# Nanobody substitutions at the interface with FlgN

The target was the bacterial flagellar protein FlgN.

Target sequence: MFWGLVVVTLQALLSDLFELLRYELDKYYELLKILYAERDLLVKREIKELEELIKDEESTIQKIQKIEITRDALLTRLATEEGLVDQSLNATTITSLADEPLKSDYQRLFQRVERVKREFEFINDTNKSLLESEQEYASFLVDEVMRIDEPGDTYQDDGHVRSPEGKGMFDHRI

Starting nanobody, numbered sequentially along the chain: QVQLQESGGGLVQAGGSLRLSCAASGNTFIPLTMGWYRQAPGKEREFVAAIRFGGITNYADSVKGRFTISRDNAKNTVYLQMNSLKPEDTAVYYCASDYGKYWGQGTQVTVSS

Predicted structure:
């Protein structure tokens, strides 16, 4: 015996997908805020604050990954029910399947998705470059300490620097 | 591989209220539907209420107006607020997700007259 006494219509699935995408976009906005804060901490070399921020970053990425898995499963279901085998649904196809007012809501949502994708790419590339510069700077400082036998005004103990790992990627299917 | 954990059951007098909670864990995806079924001794399990990810709700006729289902998608948790309880609401209440694919162990609700 299953729950399946409730018929799930195409528009109901599209409504579920819309709410899931909105939730995913909200998590990406949270991630963007974290990535901009990460940029600022990298510039300032504030390692303790960076370590705490990385925990929030990892937590947010894990939530996005669960949403992506769920979204992909829902898209596969939609594709199957619409006879779109081996096709990933794109923004245009999803929008065309929706009735008003959901269609207009999808149009606005996908415009926001495009802005977030570009901004995420920008800040992610920026932070990668800053991290690489930090690694080069730390290497330079070690070389200077090895050449200078007395600890002095040219040596700084900045602690350990760790590369942030596992930054989420926006799924190209949407 | 989804674990559903109910809580909030107990003994209450007729006319009273209880709030049940069910938290989903161990899932690699977000449950799109969550809901409640109940089973009284010697009876078949019956539908009580369900809620979809976007907030659309369905209720059994026997509980409409008395029970309210809600969910917190950030916590993967569903709630059942049960008001104006009657002795016939006495049952084991089961949390279910994803159209009944996953089930909790149940929590006892007993309504005394």
């Amino acid at each position: 015996m299953f729950w399946g006494l409730v018929v799930v219509t195409l528009q109901a699935l599209l409504s579920d997908l819309f709410e899931l995408l909105r939730y995913e976009l909200d998590k990406y906005y949270e991630l963007l805020k974290i990535l901009y804060a990460e940029r600022d901490l990298l510039v300032k070399r504030e390692i303790k604050e960076l370590e705490e921020l990385i925990k929030d970053e990892e937590s947010t990425i894990q939530k996005i990954q669960k949403i992506e898995i769920t979204r992909d499963a829902l898209l596969t279901r939609l594709a199957t029910e619409e006879g779109l085998v081996d096709q990933s649904l794109n923004a245009t196809t999803i929008t065309s399947l929706a009735d008003e007012p959901l269609k207009s809501d999808y149009q606005r949502l996908f415009q926001r998705v495009e802005r977030v994708k570009r901004e995420f790419e920008f800040i992610n590339d920026t932070n990668k470059s800053l991290l690489e510069s930090e690694q080069e700077y730390a290497s330079f400082l070690v070389d200077e300490v090895m050449r200078i036998d007395e600890p002095g005004d040219t040596y700084q103990d900045d602690g350990h620097v760790r590369s942030p790992e596992g930054k989420g990627m926006f799924d190209h299917r949407i | 591989q989804v674990q559903l954990q109910e809580s909030g059951g107990g003994l209450v007098q007729a006319g009273g209220s209880l709030r049940l909670s069910c938290a989903a864990s161990g899932n690699t995806f977000i449950p799109l539907t969550m809901g409640w079924y109940r089973q009284a001794p010697g009876k078949e399990r019956e539908f009580v209420a369900a809620i979809r990810f976007g907030g659309i709700t369905n209720y059994a006729d026997s509980v409409k107006g008395r029970f309210t289902i809600s969910r917190d998608n950030a916590k993967n948790t569903v709630y059942l607020q049960m008001n104006s309880l009657k002795p016939e609401d006495t049952a084991v209440y089961y949390c279910a997700s994803d159209y009944g694919k996953y089930w909790g162990q149940g929590t006892q609700v007993t309504v005394s007259s």

All structures and effects on binding described here came from computation, and none was measured experimentally.

## CDR1 and CDR2 at the target helices

In round 1, F29->N was predicted to make a weaker binder than the starting design, which served as the first template. In CDR1, F29 had packed against target T70, whereas the asparagine variant could not be placed reliably on the target. A polar amide may have been a poor substitute for the ring there.

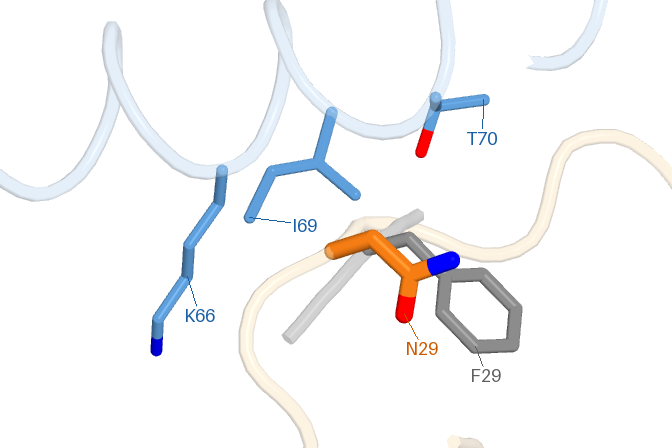
F29->N beside target K66, I69 and T70, with the old side chain in gray, the new one in orange and target residues in blue. Throughout, dashed lines are the polar contacts of just the one model drawn; only those that persist from model to model count as bonds in the text.

The computed verdict on R52->L in round 2 was reduced binding. The CDR2 arginine had formed a salt bridge with target D16, and its replacement left the binding orientation uncertain. Leucine has no charge to offer an aspartate, which probably contributed to the loss.

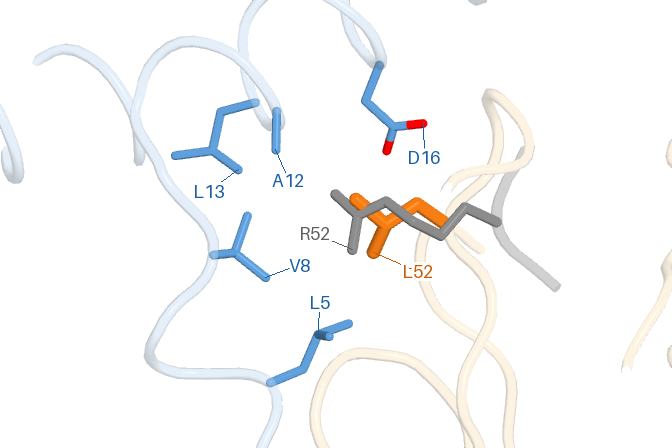
R52->L with target L5, V8, A12, L13 and D16.

Round 3 assessed F53->I, and the binder was predicted to underperform the template by a wide margin. F53, also in CDR2, had lain against target E19, L20 and Y23, but no dependable complex emerged with isoleucine. A broad, flat ring presumably covered this helical surface better than a shorter, branched side chain could.

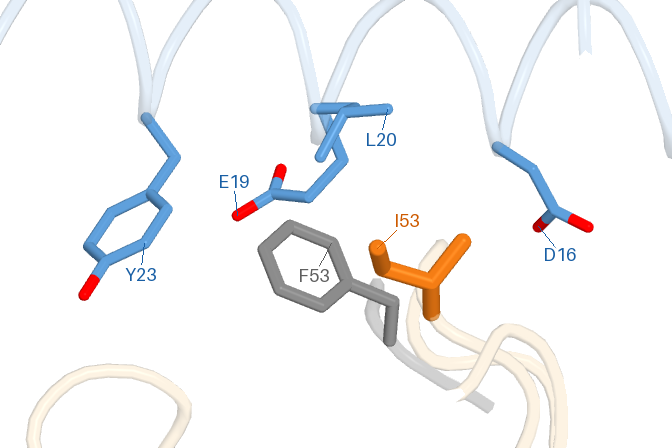
F53->I with target D16, E19, L20 and Y23.

Engineered into the template in round 4, I30->Q + N58->V greatly loosened modelled binding and left the pose unresolved. In CDR1, I30 had packed against target Y23, K66, I67 and T70 and formed a backbone hydrogen bond to T70, while N58 in CDR2 only grazed target V6. Putting a polar side chain into the well-packed site was the likelier cause, although the substitutions were not separated.

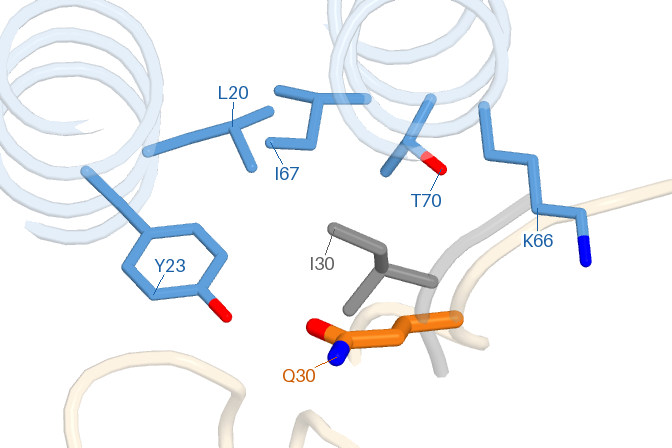
I30->Q with target L20, Y23, K66, I67 and T70.

In round 5, F29->G + N58->E gave a stronger predicted binder, which became the template. Packing against target T70 gave way to light contact between G29 and target K66, I69 and T70, and E58 grazed target V6 just as asparagine had. The ring at position 29 was therefore dispensable in this combination. Glycine may have allowed a backbone shape less accessible to phenylalanine or asparagine, but neither substitution could be credited alone.

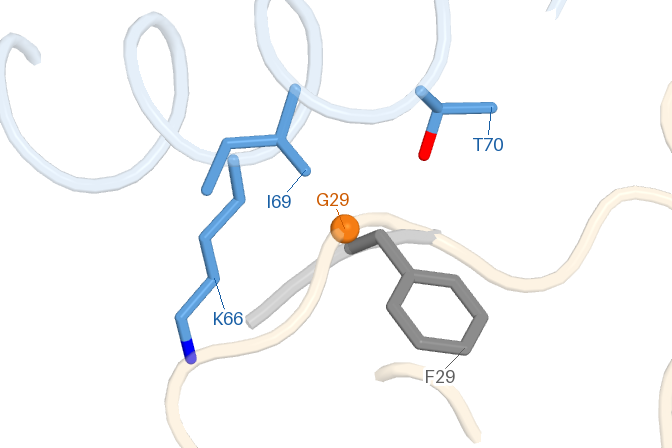
F29->G with target K66, I69 and T70.

## The CDR2 contact with target D16, and CDR3

The modelled verdict on R52->I in round 6 was sharply reduced binding. Isoleucine could not maintain the salt bridge to target D16, and the complex was again poorly defined. As with leucine, a hydrophobic side chain seemed ill suited to this acidic partner.

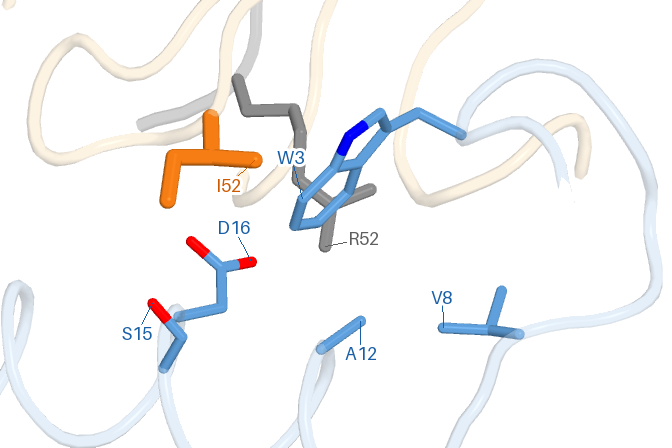
R52->I with target W3, V8, A12, S15 and D16.

Round 7 assessed R52->K + D98->P, and the binder fell far below the template in predicted binding, with no reliable orientation. R52 had paired with target D16, whereas D98 in CDR3 had made no persistent target contact. Lysine kept the charge but may have lacked arginine's reach and hydrogen-bonding geometry. Alternatively, proline may have distorted CDR3.

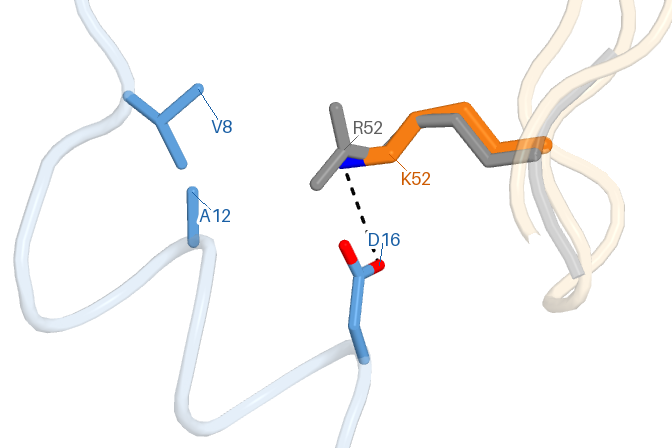
R52->K with target V8, A12 and D16.

Introduced in round 8, D98->R was predicted to loosen binding greatly. Neither side chain touched the target consistently, so the contacts did not explain the loss. An indirect effect on CDR3 shape or charge was possible, which also cautioned against blaming lysine alone in round 7.

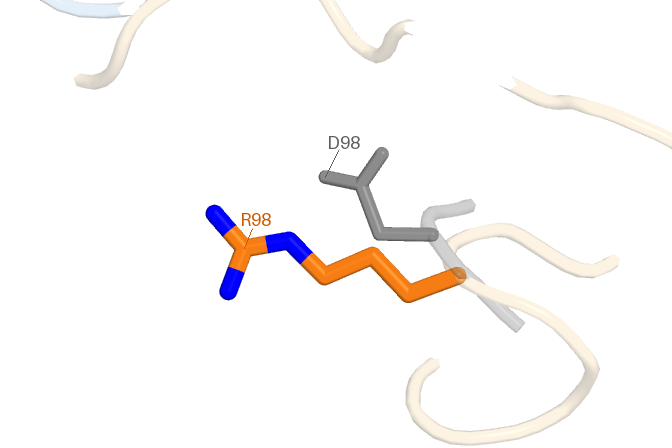
D98->R, with no target residue near enough to be drawn.

## CDR1 and the surface facing the target's N-terminal loop

In round 9, T28->G produced a stronger predicted binder and was carried into the template. Before and after, this CDR1 position only brushed target K66 and I69, so direct contacts offered no explanation. Adjacent glycines at binder positions 28 and 29 may have let the loop settle more easily against the helix.

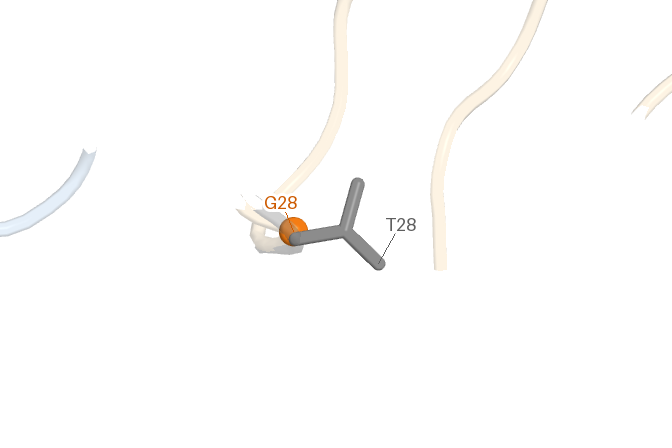
T28->G, with no target residue close enough to appear.

For L32->V + G35->Q, both in CDR1, the computed verdict in round 10 was reduced binding. V32 kept leucine's packing against target T70 and L74 and added target D16, while position 35 had no lasting contact in either form. The binder shifted, bringing its R45 and Y94 against target W3 and its Y99 into a backbone hydrogen bond with target V6. These additions evidently did not compensate, and neither substitution was isolated as the cause.

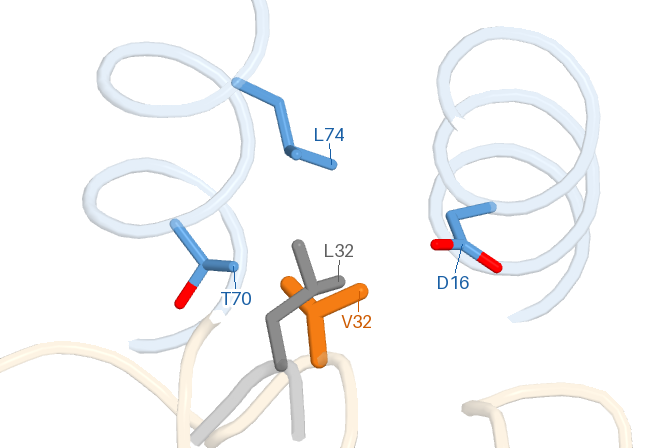
L32->V with target D16, T70 and L74.

Round 11 assessed T33->V, and the binder outperformed the template in the predictions and replaced it. The CDR1 threonine had made no sustained contact, whereas valine packed against target W3. Exchanging a hydroxyl for a methyl group plausibly gave the indole ring a better nonpolar partner without adding bulk. Elsewhere, binder G28 gained a backbone hydrogen bond to target K66, and binder L32 and F47 gained packing against target D16 and L5, respectively.

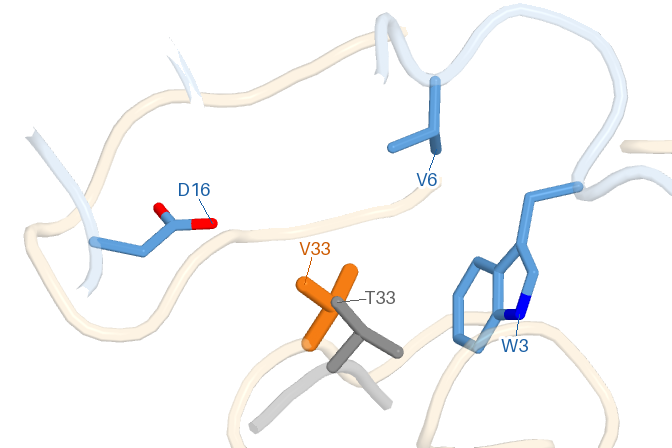
T33->V with target W3, V6 and D16.

Engineered into CDR3 in round 12, G100->T roughly preserved modelled binding, and the template was left unchanged. Glycine's faint contact with target W3 disappeared, and threonine made no stable replacement. Binder L32 gained packing on target L20, and binder Y37 and A50 on target L5. Meanwhile, binder G28, Y37 and F47 lost their interactions with target K66, W3 and G4, respectively. The gains and losses apparently balanced.

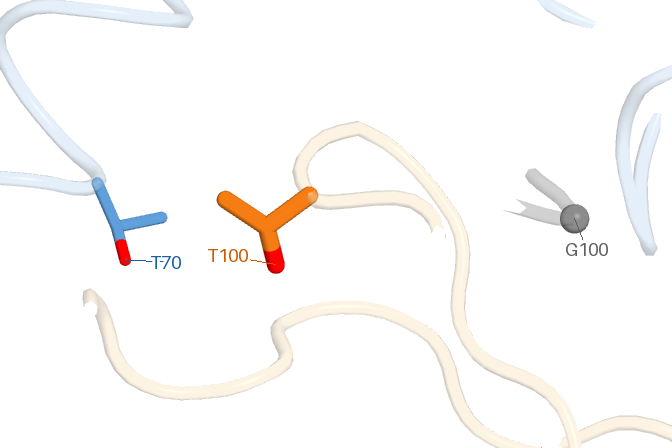
G100->T with target T70, the old binder overlaid on the new pose.

In round 13, G29->R + Y59->Q was expected to bind more weakly than the template. R29 packed on target A73 in place of glycine's light contacts with target K66, I69 and T70, and Q59 in CDR2 gave up tyrosine's marginal contact with target L5. Binder I30, G54 and I56 gained interactions with target T70, D16 and A12, respectively. However, the backbone hydrogen bonds from binder G28 and I30 to target K66 were lost, as was binder L32's packing on target D16. Arginine may have unseated CDR1, though its effect was not tested separately.

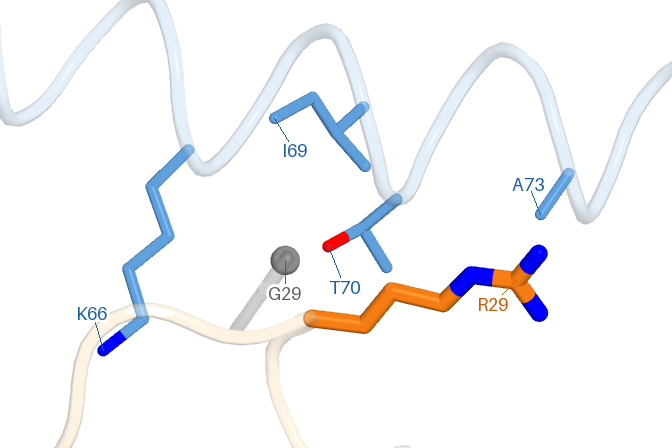
G29->R with target K66, I69, T70 and A73.

The predicted verdict on G35->R + A96->G in round 14 was reduced binding. G35 had skimmed target W3, whereas R35 packed on target V6, and glycine removed the packing of CDR3 residue A96 against W3. The binder shifted, its L32 trading target T70 and L74 for L20 and its F47 leaving target G4. As in round 10, binder R45 met target W3 and binder Y99 hydrogen-bonded to the target V6 backbone. This recurrence suggested that bulk at position 35 displaced the binder, although both variants carried another substitution.

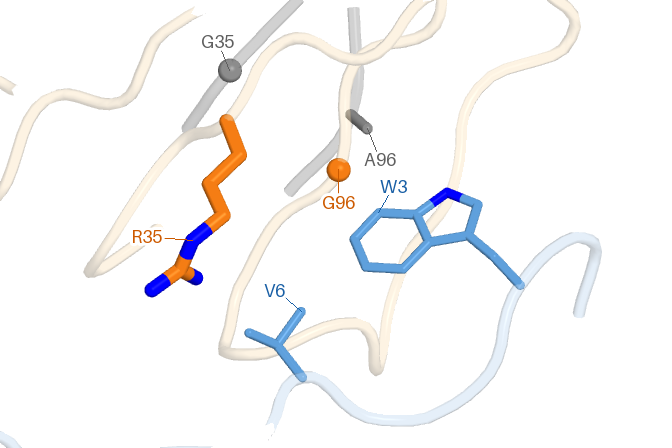
G35->R + A96->G with target W3 and V6.

Round 15 assessed V33->F, and the binder underperformed the template in modelled binding. Phenylalanine retained packing on target W3 and also reached target V6, but binder G28 lost its backbone hydrogen bond to target K66. The site seemed to suit a compact nonpolar group, with the larger ring perhaps nudging CDR1 out of position.

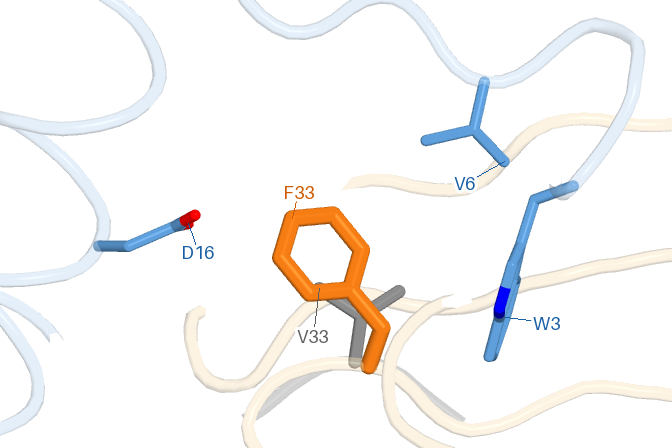
V33->F with target W3, V6 and D16.

## The assembled interface

The best design overall came from round 11 and carried T28->G + F29->G + T33->V + N58->E. It was predicted to bind far better than the starting nanobody, with moderate confidence in the modelled interface.

Final sequence: QVQLQESGGGLVQAGGSLRLSCAASGNGGIPLVMGWYRQAPGKEREFVAAIRFGGITEYADSVKGRFTISRDNAKNTVYLQMNSLKPEDTAVYYCASDYGKYWGQGTQVTVSS

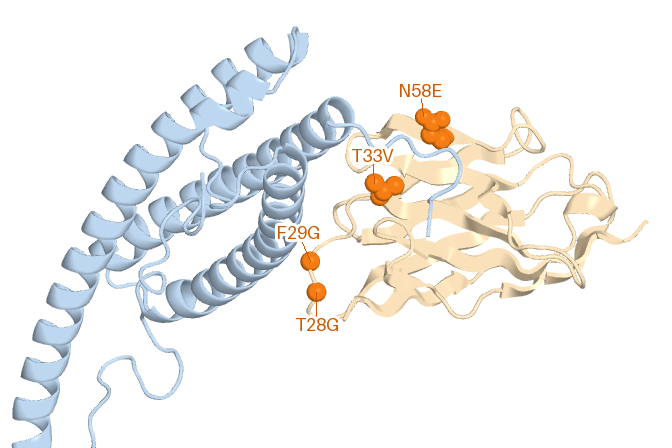
The whole final complex, with the target in pale blue, the binder in pale orange and side chains differing from the start as orange spheres.

On the target helices, the predictions favored arginine at binder position 52 to pair with target D16, and an aromatic ring at 53 to cover target E19, L20 and Y23. They also favored keeping hydrophobic I30 against target Y23, K66 and I67, and L32 against target D16, T70 and L74, although both were only replaced in paired substitutions. Glycines at binder positions 28 and 29 suited a CDR1 that hydrogen-bonded to target K66 through the backbone of G26, G28 and I30.

At the target's N-terminal loop, the predictions favored nonpolar packing around W3, supplied by a compact valine at binder position 33 together with Y37, A96 and Y99. Binder F47 covered the neighboring target G4 and L5.

The substitutions to avoid, by these predictions, were aliphatic residues at binder position 52, isoleucine at 53, asparagine at 29, phenylalanine at 33 and arginine at 98. Paired substitutions argued more tentatively against a polar residue at 30 and bulk at 35.